# Reading an Antibody's Grip on a Tetratricopeptide Repeat Protein

The target is a tetratricopeptide repeat-containing protein from Actinomycetes.

Target sequence: MGRVHEAIALYEQVLVNAERVLGPDHPDALIFRSSLAGAYEAIGRVHEAIALYEQVLVNAERVLGPDHPNTVAARNNLAVAYHGVGRFGEAIALYERAIRDRERIFGAEHPSVLNSRSNLAGA

Starting antibody, VH and VL, numbered straight along each chain: VH: QVQLVQSGAEVKETGESLNISCKVSGNFSPFYYISWVRQMPGNGLEWMGRIDPVPPFINYRPSFQGHVTISADKSTSTAYLQWRSLKASDTAMYYCARFPSLYMRGFVPSSDFGIWGQGTMVTVSS VL: EIVMTQSPLTLPVTPGAPASISCRSSQSLLLGNGNNFLDWYLQKPGQSPQLLIYLASNRASGVPDRFSGSGSGTDFTLKISRVEAEDVGVYYCMQRLLLGDFGQGTRLEIK

Modelled complex:
């Protein structure tokens, strides 16, 4: 618990520095923001985590494109966060997108696609 | 094995332009970026800047910003370091090196990284 | 810019003896996934730098197991359990969490 609070303070400092040096749209800056969101999620500050995950996804889609590995990861992070707070409609939309993206890339029977369908069914 | 092959040594005069290259065997990917590193005679390694080539982002150490230009050509998998006007203090060995990009989730590229080119010696006479 | 401070700057070692090199960063290099973005390189005389240790503690492919890295946050150590003649050169730590910065280098010498 205390180590998670210390980690959050470090991530906040790293994010501020990174966005100043790189700009908020740089791929590394998006990773630092996603890390902060994960830390907030871990201590139960889930609404703050969701706000950060939403910002990351918007920026990643615009700057990196919809198929970039970090954009795909950002979409999945947000879907899991929505599911965790009961925003199932929004989670379902993102899970369905993940299935379409993975089917396009890997085919319908790949384990990652089957896992995405299992997540969707749970929602 | 990925290799980084740099262009040959250069002997130039102050005020001349220069473009040195670093060809990466294989394609650029979002999982790796290329840094340029300077080593002045008798001195340590100094990070100059980097290019993330897919999509392109370029960042410089402030002391080099405006003096050098970093670029890449995706079609030839080649990174470049360019001077519009060389100074005598630009005399140094220049390395390119490939590093892994940060990635949001658990996949970490398994290919070797921290691979350096052979270096390009640049000598600038006043 | 993250300041990377190495000590010692010159390290004379008897063959077969252990060696230890310290690297301190002005900011934490730890990211939330538990990784410290600190690498160690060796530059042998007349050669390009070569990767020894990545993410603080992982040996690169082909690096002998007498090399080990440890530490977290701001304090890191490279150890050589038994120095051999081929280990002569300059050792650098480098941070790659926020762009890049090298330490000053530690010249390992056989005495």
């Amino acid at each position: 618990m205390g180590r998670v609070h210390e980690a959050i303070a470090l991530y906040e400092q790293v994010l501020v520095n990174a966005e100043r040096v790189l700009g908020p749209d740089h791929p590394d800056a998006l990773i630092f923001r996603s890390s902060l969101a994960g830390a907030y999620e871990a201590i139960g500050r889930v609404h703050e985590a969701i706000a950060l995950y939403e910002q990351v996804l918007v920026n990643a889609e615009r700057v990196l494109g919809p198929d970039h590995p970090n954009t795909v990861a950002a979409r999945n992070n947000l879907a899991v966060a929505y599911h965790g707070v009961g925003r199932f409609g929004e989670a379902i939309a993102l899970y369905e997108r993940a299935i379409r993206d993975r089917e396009r890339i890997f085919g319908a029977e790949h384990p990652s696609v089957l896992n995405s369908r299992s997540n969707l069914a749970g929602a | 094995q990925v290799q980084l092959v740099q262009s040959g040594a250069e002997v130039k005069e102050t005020g001349e332009s220069l473009n040195i290259s670093c060809k990466v065997s294989g394609n650029f990917s979002p999982f790796y970026y290329i840094s340029w590193v300077r080593q002045m005679p008798g001195n340590g390694l100094e990070w100059m800047g980097r290019i993330d080539p897919v999509p392109p982002f370029i960042n410089y150490r402030p002391s080099f910003q405006g003096h050098v230009t970093i670029s890449a050509d995706k079609s030839t998998s080649t990174a470049y370091l360019q001077w519009r006007s060389l100074k005598a203090s630009d005399t140094a060995m220049y390395y390119c090196a490939r590093f892994p990009s940060l990635y949001m989730r658990g996949f970490v590229p398994s290919s070797d990284f921290g691979i350096w080119g052979q270096g390009t010696m640049v000598t600038v006479s006043s | 810019e993250i300041v990377m401070t190495q000590s010692p700057l010159t390290l004379p070692v008897t063959p077969g003896a252990p060696a230890s090199i310290s690297c301190r960063s002005s900011q934490s290099l730890l990211l939330g996934n538990g990784n410290n973005f600190l690498d160690w390189y060796l530059q042998k005389p007349g050669q390009s730098p070569q990767l020894l240790i990545y993410l603080a503690s992982n040996r690169a492919s082909g690096v002998p197991d007498r090399f080990s890295g440890s530490g977290s946050g701001t304090d890191f150590t490279l150890k050589i359990s038994r120095v051999e003649a081929e280990d002569v050169g300059v050792y650098y730590c480098m941070q790659r969490l926020l762009l890049g910065d090298f330490g000053q280098g530690t010249r390992l010498e056989i005495k």

Nothing here is measured: the structures are computed, and each edit's effect is inferred from how well a structure prediction model rates the interface.

## VH Y103L / VL G32L

VH Tyr103, in CDR-H3, packs against target Pro69. VL Gly32, in CDR-L1, has no side chain to offer, but its backbone hydrogen-bonds to target Tyr11. Is the Y103L/G32L mutant predicted to strengthen or weaken binding to the target?

Predicted to strengthen it, so both edits carry forward. Leu103 keeps Pro69 and adds target Asn70. Leu32 keeps the backbone bond and now packs on target Tyr11 and Ala39. The likely reason is extra nonpolar contact, though nothing here separates the two edits.

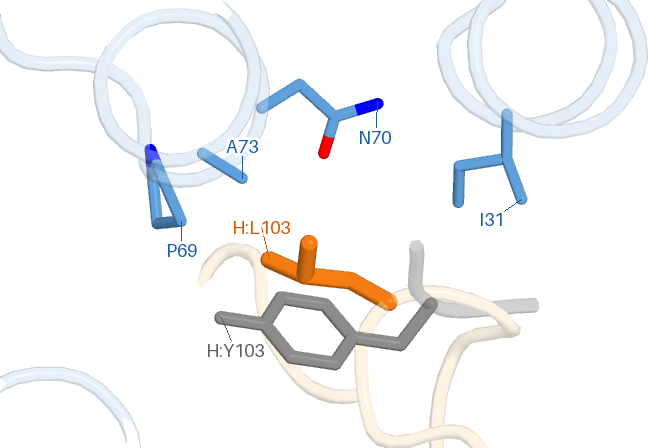
Close-up of VH Y103L, with the old side chain gray, the new one orange and target residues Ile31, Pro69, Asn70 and Ala73 blue. Here and below, any dashes link polar atoms that lie close in one sampled model; the discussion ignores those that don't recur across predictions.

## VH L102Y

VH Leu102, also in CDR-H3, packs on target Asp28, Ile31 and Phe32. Tyrosine is larger and aromatic, with a polar hydroxyl at its tip. How does the L102Y mutant stack up against the current lead on predicted binding?

Far behind it, so Leu102 stays. Tyr102 keeps Ile31 but trades Asp28 and Phe32 for target Pro69 and Asn70, while neighboring Leu103 loses its contact with Pro69. The larger ring probably doesn't fit where leucine did.

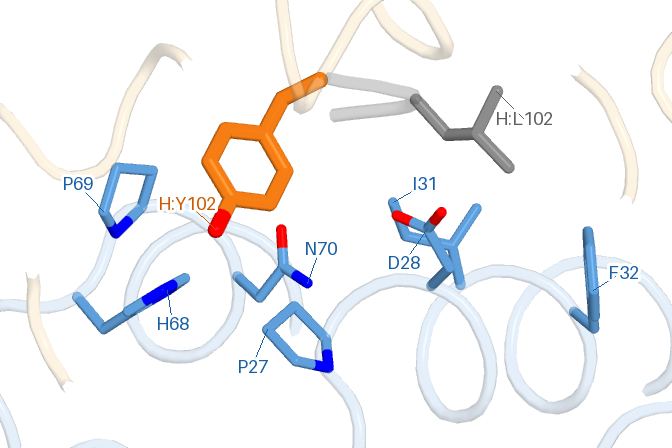
Close-up of VH L102Y beside target residues Pro27, Asp28, Ile31, Phe32, His68, Pro69 and Asn70.

## VL L31A / VL L97T

Two light-chain leucines, Leu31 in CDR-L1 and Leu97 in CDR-L3, both pack on target Phe32. Alanine is smaller, and threonine is smaller and more polar. How would binding to the target shift if the binder took on L31A/L97T?

It would likely weaken, and by a lot; the current lead is unchanged. The model can't place either new side chain reliably, so there are no new contacts to read. A plausible cause is lost nonpolar bulk around Phe32, but the two edits can't be told apart.

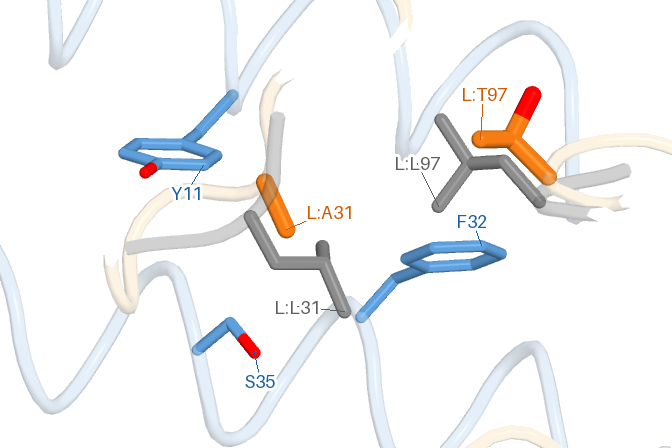
Close-up of VL L31A and L97T, laid onto the earlier design's pose, with target residues Tyr11, Phe32 and Ser35.

## VH F57Q / VL L32V

VH Phe57, in CDR-H2, touches five target residues: Asp25, His26, Pro27, Val63 and Leu64. VL Leu32, new to the current lead, packs on target Tyr11 and Ala39 and keeps a backbone hydrogen bond to Tyr11. Glutamine is polar; valine is a shorter leucine. Is predicted binding better after F57Q/L32V, or not?

Not. It's much worse, and neither edit is kept. Neither new residue gets a trustworthy position. Swapping an aromatic ring for a polar chain is the more drastic change on paper, but this pair alone can't assign the blame.

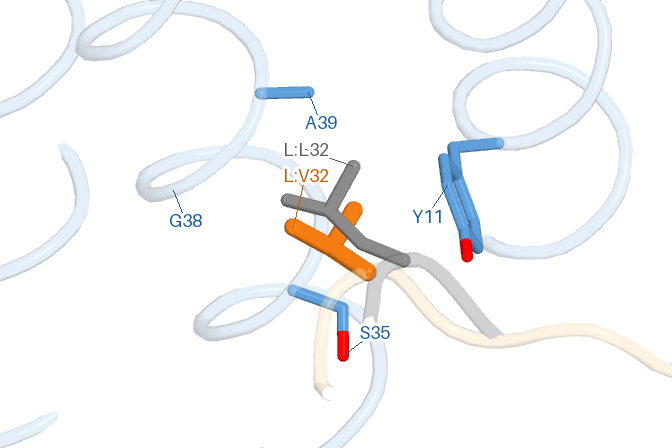
Close-up of VL L32V beside target residues Tyr11, Ser35, Gly38 and Ala39.

## VH L102N / VL L99I

Here VH Leu102, on target Asp28, Ile31 and Phe32, becomes a small polar asparagine. VL Leu99, in CDR-L3, packs on target Val21 and Leu22 and becomes isoleucine, equally greasy but branched differently. Would L102N/L99I be considered an affinity-maturing change?

No, it is predicted to erode affinity badly, and the current lead stands. The pose is too uncertain to show what either residue touches. Asparagine probably suits the nonpolar Ile31 and Phe32 poorly, though the isoleucine may contribute too.

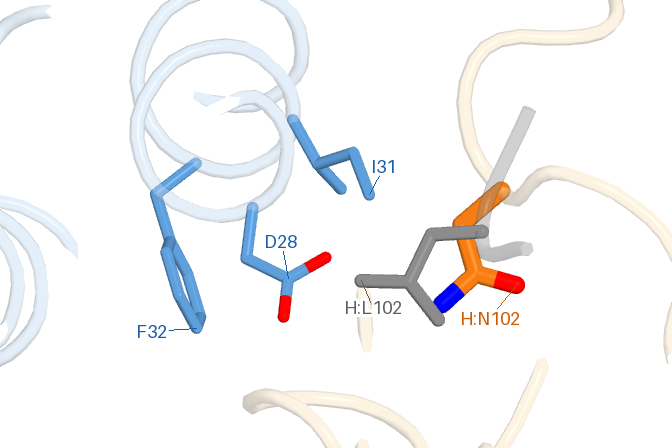
Close-up of VH L102N beside target residues Asp28, Ile31 and Phe32.

## VH F57L

Now VH Phe57 changes by itself. Leucine stays nonpolar but gives up the aromatic ring that reaches target Asp25, His26, Pro27, Val63 and Leu64. Is the F57L mutant predicted to strengthen or weaken binding to the target?

Predicted to weaken it, and severely, so Phe57 remains. The model again finds no dependable placement for the new side chain. Being greasy is apparently not enough here; the size or flatness of the ring likely matters.

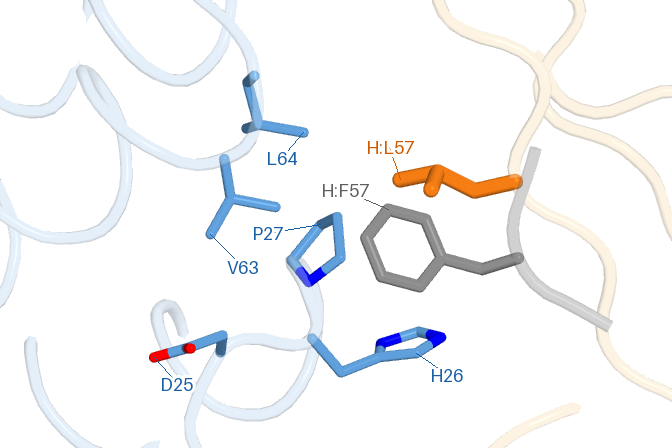
Close-up of VH F57L beside target residues Asp25, His26, Pro27, Val63 and Leu64.

## VH F31H / VL L31W

Two residues share a number on different chains. VH Phe31, in CDR-H1, packs on target Pro69 and Phe106; VL Leu31 packs on target Phe32. The first becomes histidine, the second the much larger tryptophan. How does the F31H/L31W mutant stack up against the current lead on predicted binding?

Behind it, so neither edit is adopted. His31 only grazes Pro69 and loses Phe106, while Trp31 keeps Phe32 and adds target Ser35. The more polar histidine may be the weaker fit, but the pairing leaves that open.

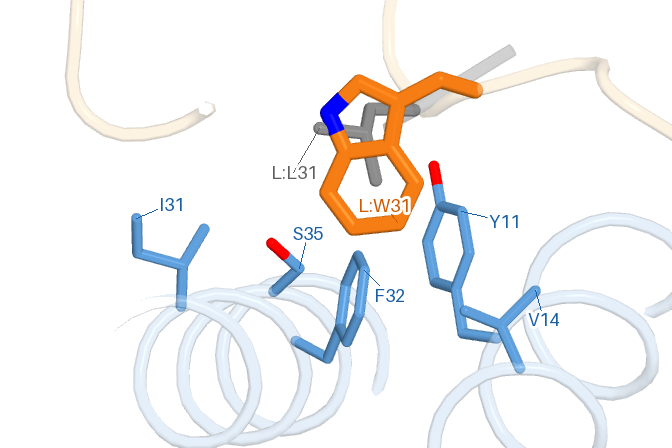
Close-up of VL L31W beside target residues Tyr11, Val14, Ile31, Phe32 and Ser35.

## VH F107G

VH Phe107, in CDR-H3, packs on target His110 and Pro111. Glycine removes that side chain entirely. How would binding to the target shift if the binder took on F107G?

It would probably strengthen, and F107G joins the current lead. Gly107 itself has no lasting contact with the target. Instead, VH Phe31 and Tyr32 now pack on His110, and Leu103 reaches target Ala73. Perhaps removing a bulky ring gives these neighbors room.

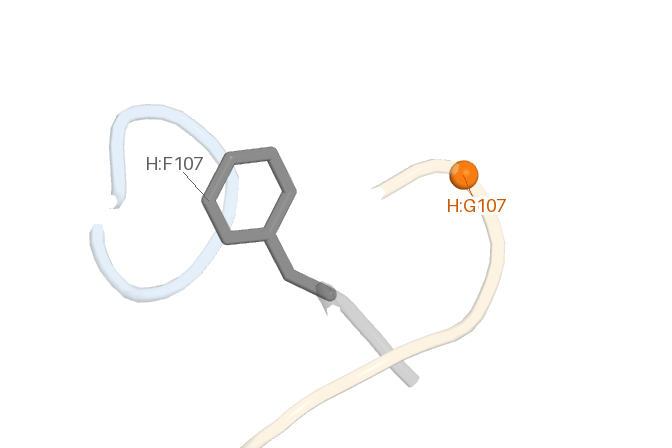
Close-up of VH F107G, with the old binder laid onto the new pose; no target residue is close enough to be drawn.

## VH L102M

VH Leu102 still packs on target Asp28, Ile31 and Phe32. Methionine is also nonpolar, but longer and unbranched. Is predicted binding better after L102M, or not?

Not. It's worse, and leucine stays. Met102 touches the same three target residues, so its own contacts don't explain the drop. Around it, though, VH Phe31 and Tyr32 lose His110 and Leu103 loses Ala73. The different shape may unsettle the neighboring packing.

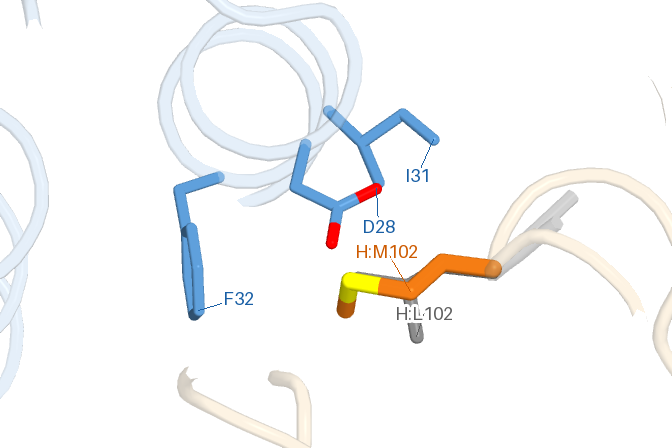
Close-up of VH L102M beside target residues Asp28, Ile31 and Phe32.

## VH F31L / VL L31H

In the current lead, VH Phe31 packs on target Pro69, Phe106 and His110, and VL Leu31 on target Tyr11, Phe32 and Ser35. The first trades its ring for leucine; the second becomes polar histidine. Would F31L/L31H be considered an affinity-maturing change?

No, it is predicted to erode affinity heavily, and both edits are dropped. VH Leu31 loses His110. VL His31 gains a hydrogen bond to Tyr11 but no longer packs on Ser35. One new polar bond apparently doesn't repay the lost packing, whichever edit costs more.

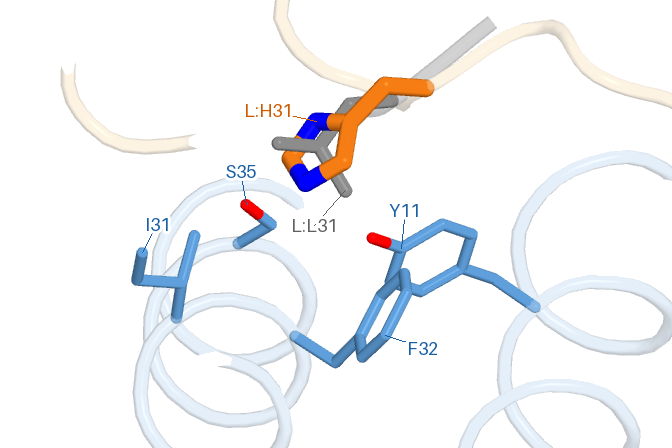
Close-up of VL L31H beside target residues Tyr11, Ile31, Phe32 and Ser35.

## VH P30W / VH D52S

VH Pro30, in CDR-H1, packs on target His68 and Pro69. VH Asp52, in CDR-H2, sits near target Asp28, one negative charge close to another. Serine removes that clash; tryptophan adds bulk. Is the P30W/D52S mutant predicted to strengthen or weaken binding to the target?

Predicted to weaken it greatly, so the current lead holds. Trp30 adds target Ile105, and Ser52 makes no steady contact. VH Tyr33 gains a hydrogen bond to Asp28, but Phe31 and Tyr32 lose His110. The bulky tryptophan may disturb its neighbors; the edits aren't separated.

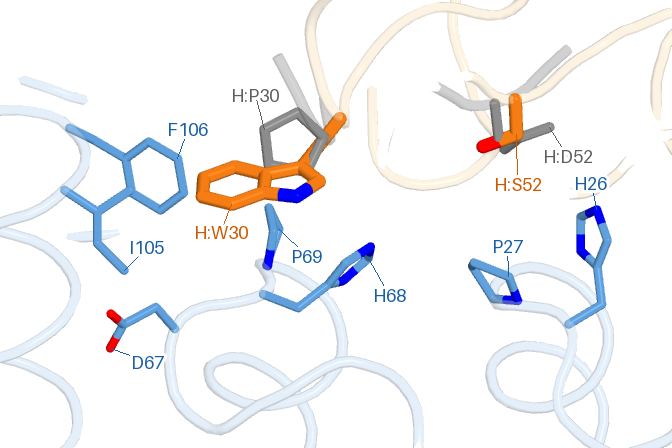
Close-up of VH P30W and D52S beside target residues His26, Pro27, Asp67, His68, Pro69, Ile105 and Phe106.

## VH R50Y

VH Arg50, in CDR-H2, forms a salt bridge with target Asp28. Tyrosine is sizeable and can hydrogen-bond, but carries no positive charge. How does the R50Y mutant stack up against the current lead on predicted binding?

Far behind it, so Arg50 stays. No believable pose emerges for Tyr50. Losing the positive charge opposite Asp28 is the likeliest reason.

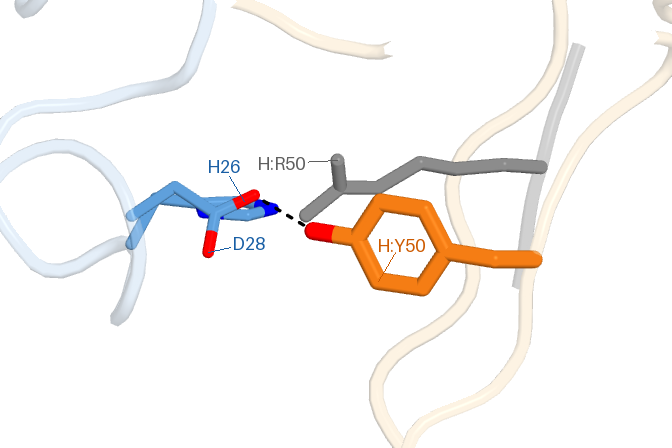
Close-up of VH R50Y beside target residues His26 and Asp28.

## VH N59L

VH Asn59, in CDR-H2, hydrogen-bonds to target His26. Leucine is similar in size but cannot make that bond through its side chain. How would binding to the target shift if the binder took on N59L?

It would likely weaken, and the edit is set aside. Leu59 packs on target Leu22 and His26, yet the hydrogen bond is gone. The added greasy contact probably doesn't make up for it.

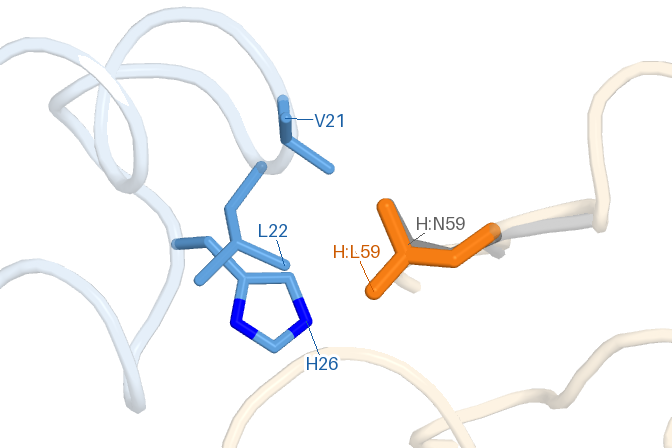
Close-up of VH N59L beside target residues Val21, Leu22 and His26.

## VH F31L / VH L103E

VH Phe31 again becomes leucine, giving up its ring near target Pro69, Phe106 and His110. Alongside it, VH Leu103, packed on target Ile31, Pro69, Asn70 and Ala73, becomes negatively charged glutamate. Is predicted binding better after F31L/L103E, or not?

Not. It's worse, and the current lead is kept. Leu31 holds only Pro69, and Glu103 makes only faint contact with Ile31 and Asn70. A charge likely sits poorly among these mostly nonpolar neighbors, though F31L may share the cost.

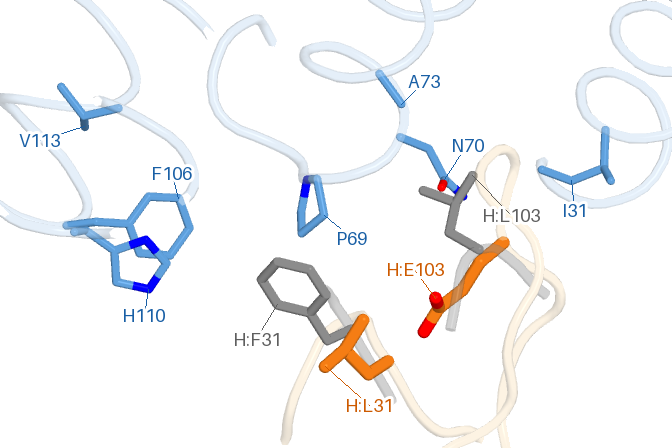
Close-up of VH L103E and F31L beside target residues Ile31, Pro69, Asn70, Ala73, Phe106, His110 and Val113.

## The design that remains

The overall best carries VH Y103L, VL G32L and VH F107G, and is predicted to bind far better than the starting antibody.

Final antibody, VH and VL: VH: QVQLVQSGAEVKETGESLNISCKVSGNFSPFYYISWVRQMPGNGLEWMGRIDPVPPFINYRPSFQGHVTISADKSTSTAYLQWRSLKASDTAMYYCARFPSLLMRGGVPSSDFGIWGQGTMVTVSS VL: EIVMTQSPLTLPVTPGAPASISCRSSQSLLLLNGNNFLDWYLQKPGQSPQLLIYLASNRASGVPDRFSGSGSGTDFTLKISRVEAEDVGVYYCMQRLLLGDFGQGTRLEIK

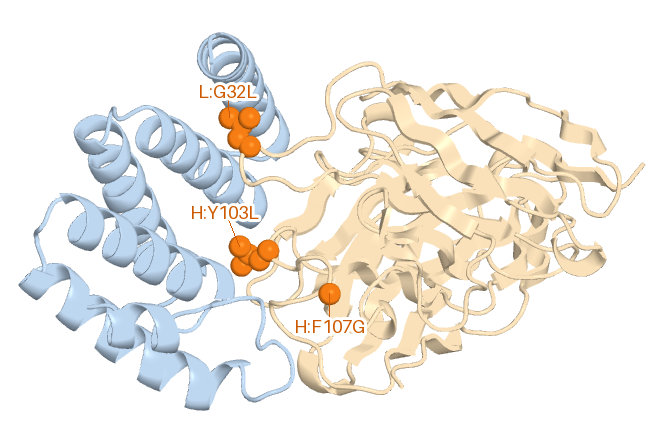
The whole final complex, target pale blue and binder pale orange, with the side chains that differ from the start as orange spheres.

## What this target wants from a binder

The predictions favor a nonpolar core with a few well-placed polar partners. At VH 102, they favor leucine: tyrosine and methionine each fall short alone, as does asparagine in a pair. At VH 57, they favor phenylalanine, since even leucine fails there. VH 50 wants a positive charge facing target Asp28, and VH 59 wants asparagine's hydrogen bond to target His26.

Other lessons are less certain because edits came together. Phenylalanine looks best at VH 31, and leucine at VH 103, VL 31, VL 32, VL 97 and VL 99, but no edit at these positions is tested alone. Nor do the predictions say whether VH Pro30 or Asp52 matters more; they only disfavor changing both to tryptophan and serine.

What to avoid, then, is polar or charged replacements in the greasy patches, and the assumption that one nonpolar residue can stand in for another. More contact isn't always better, either: at VH 107, the predictions favor glycine, which touches nothing, over a phenylalanine that does.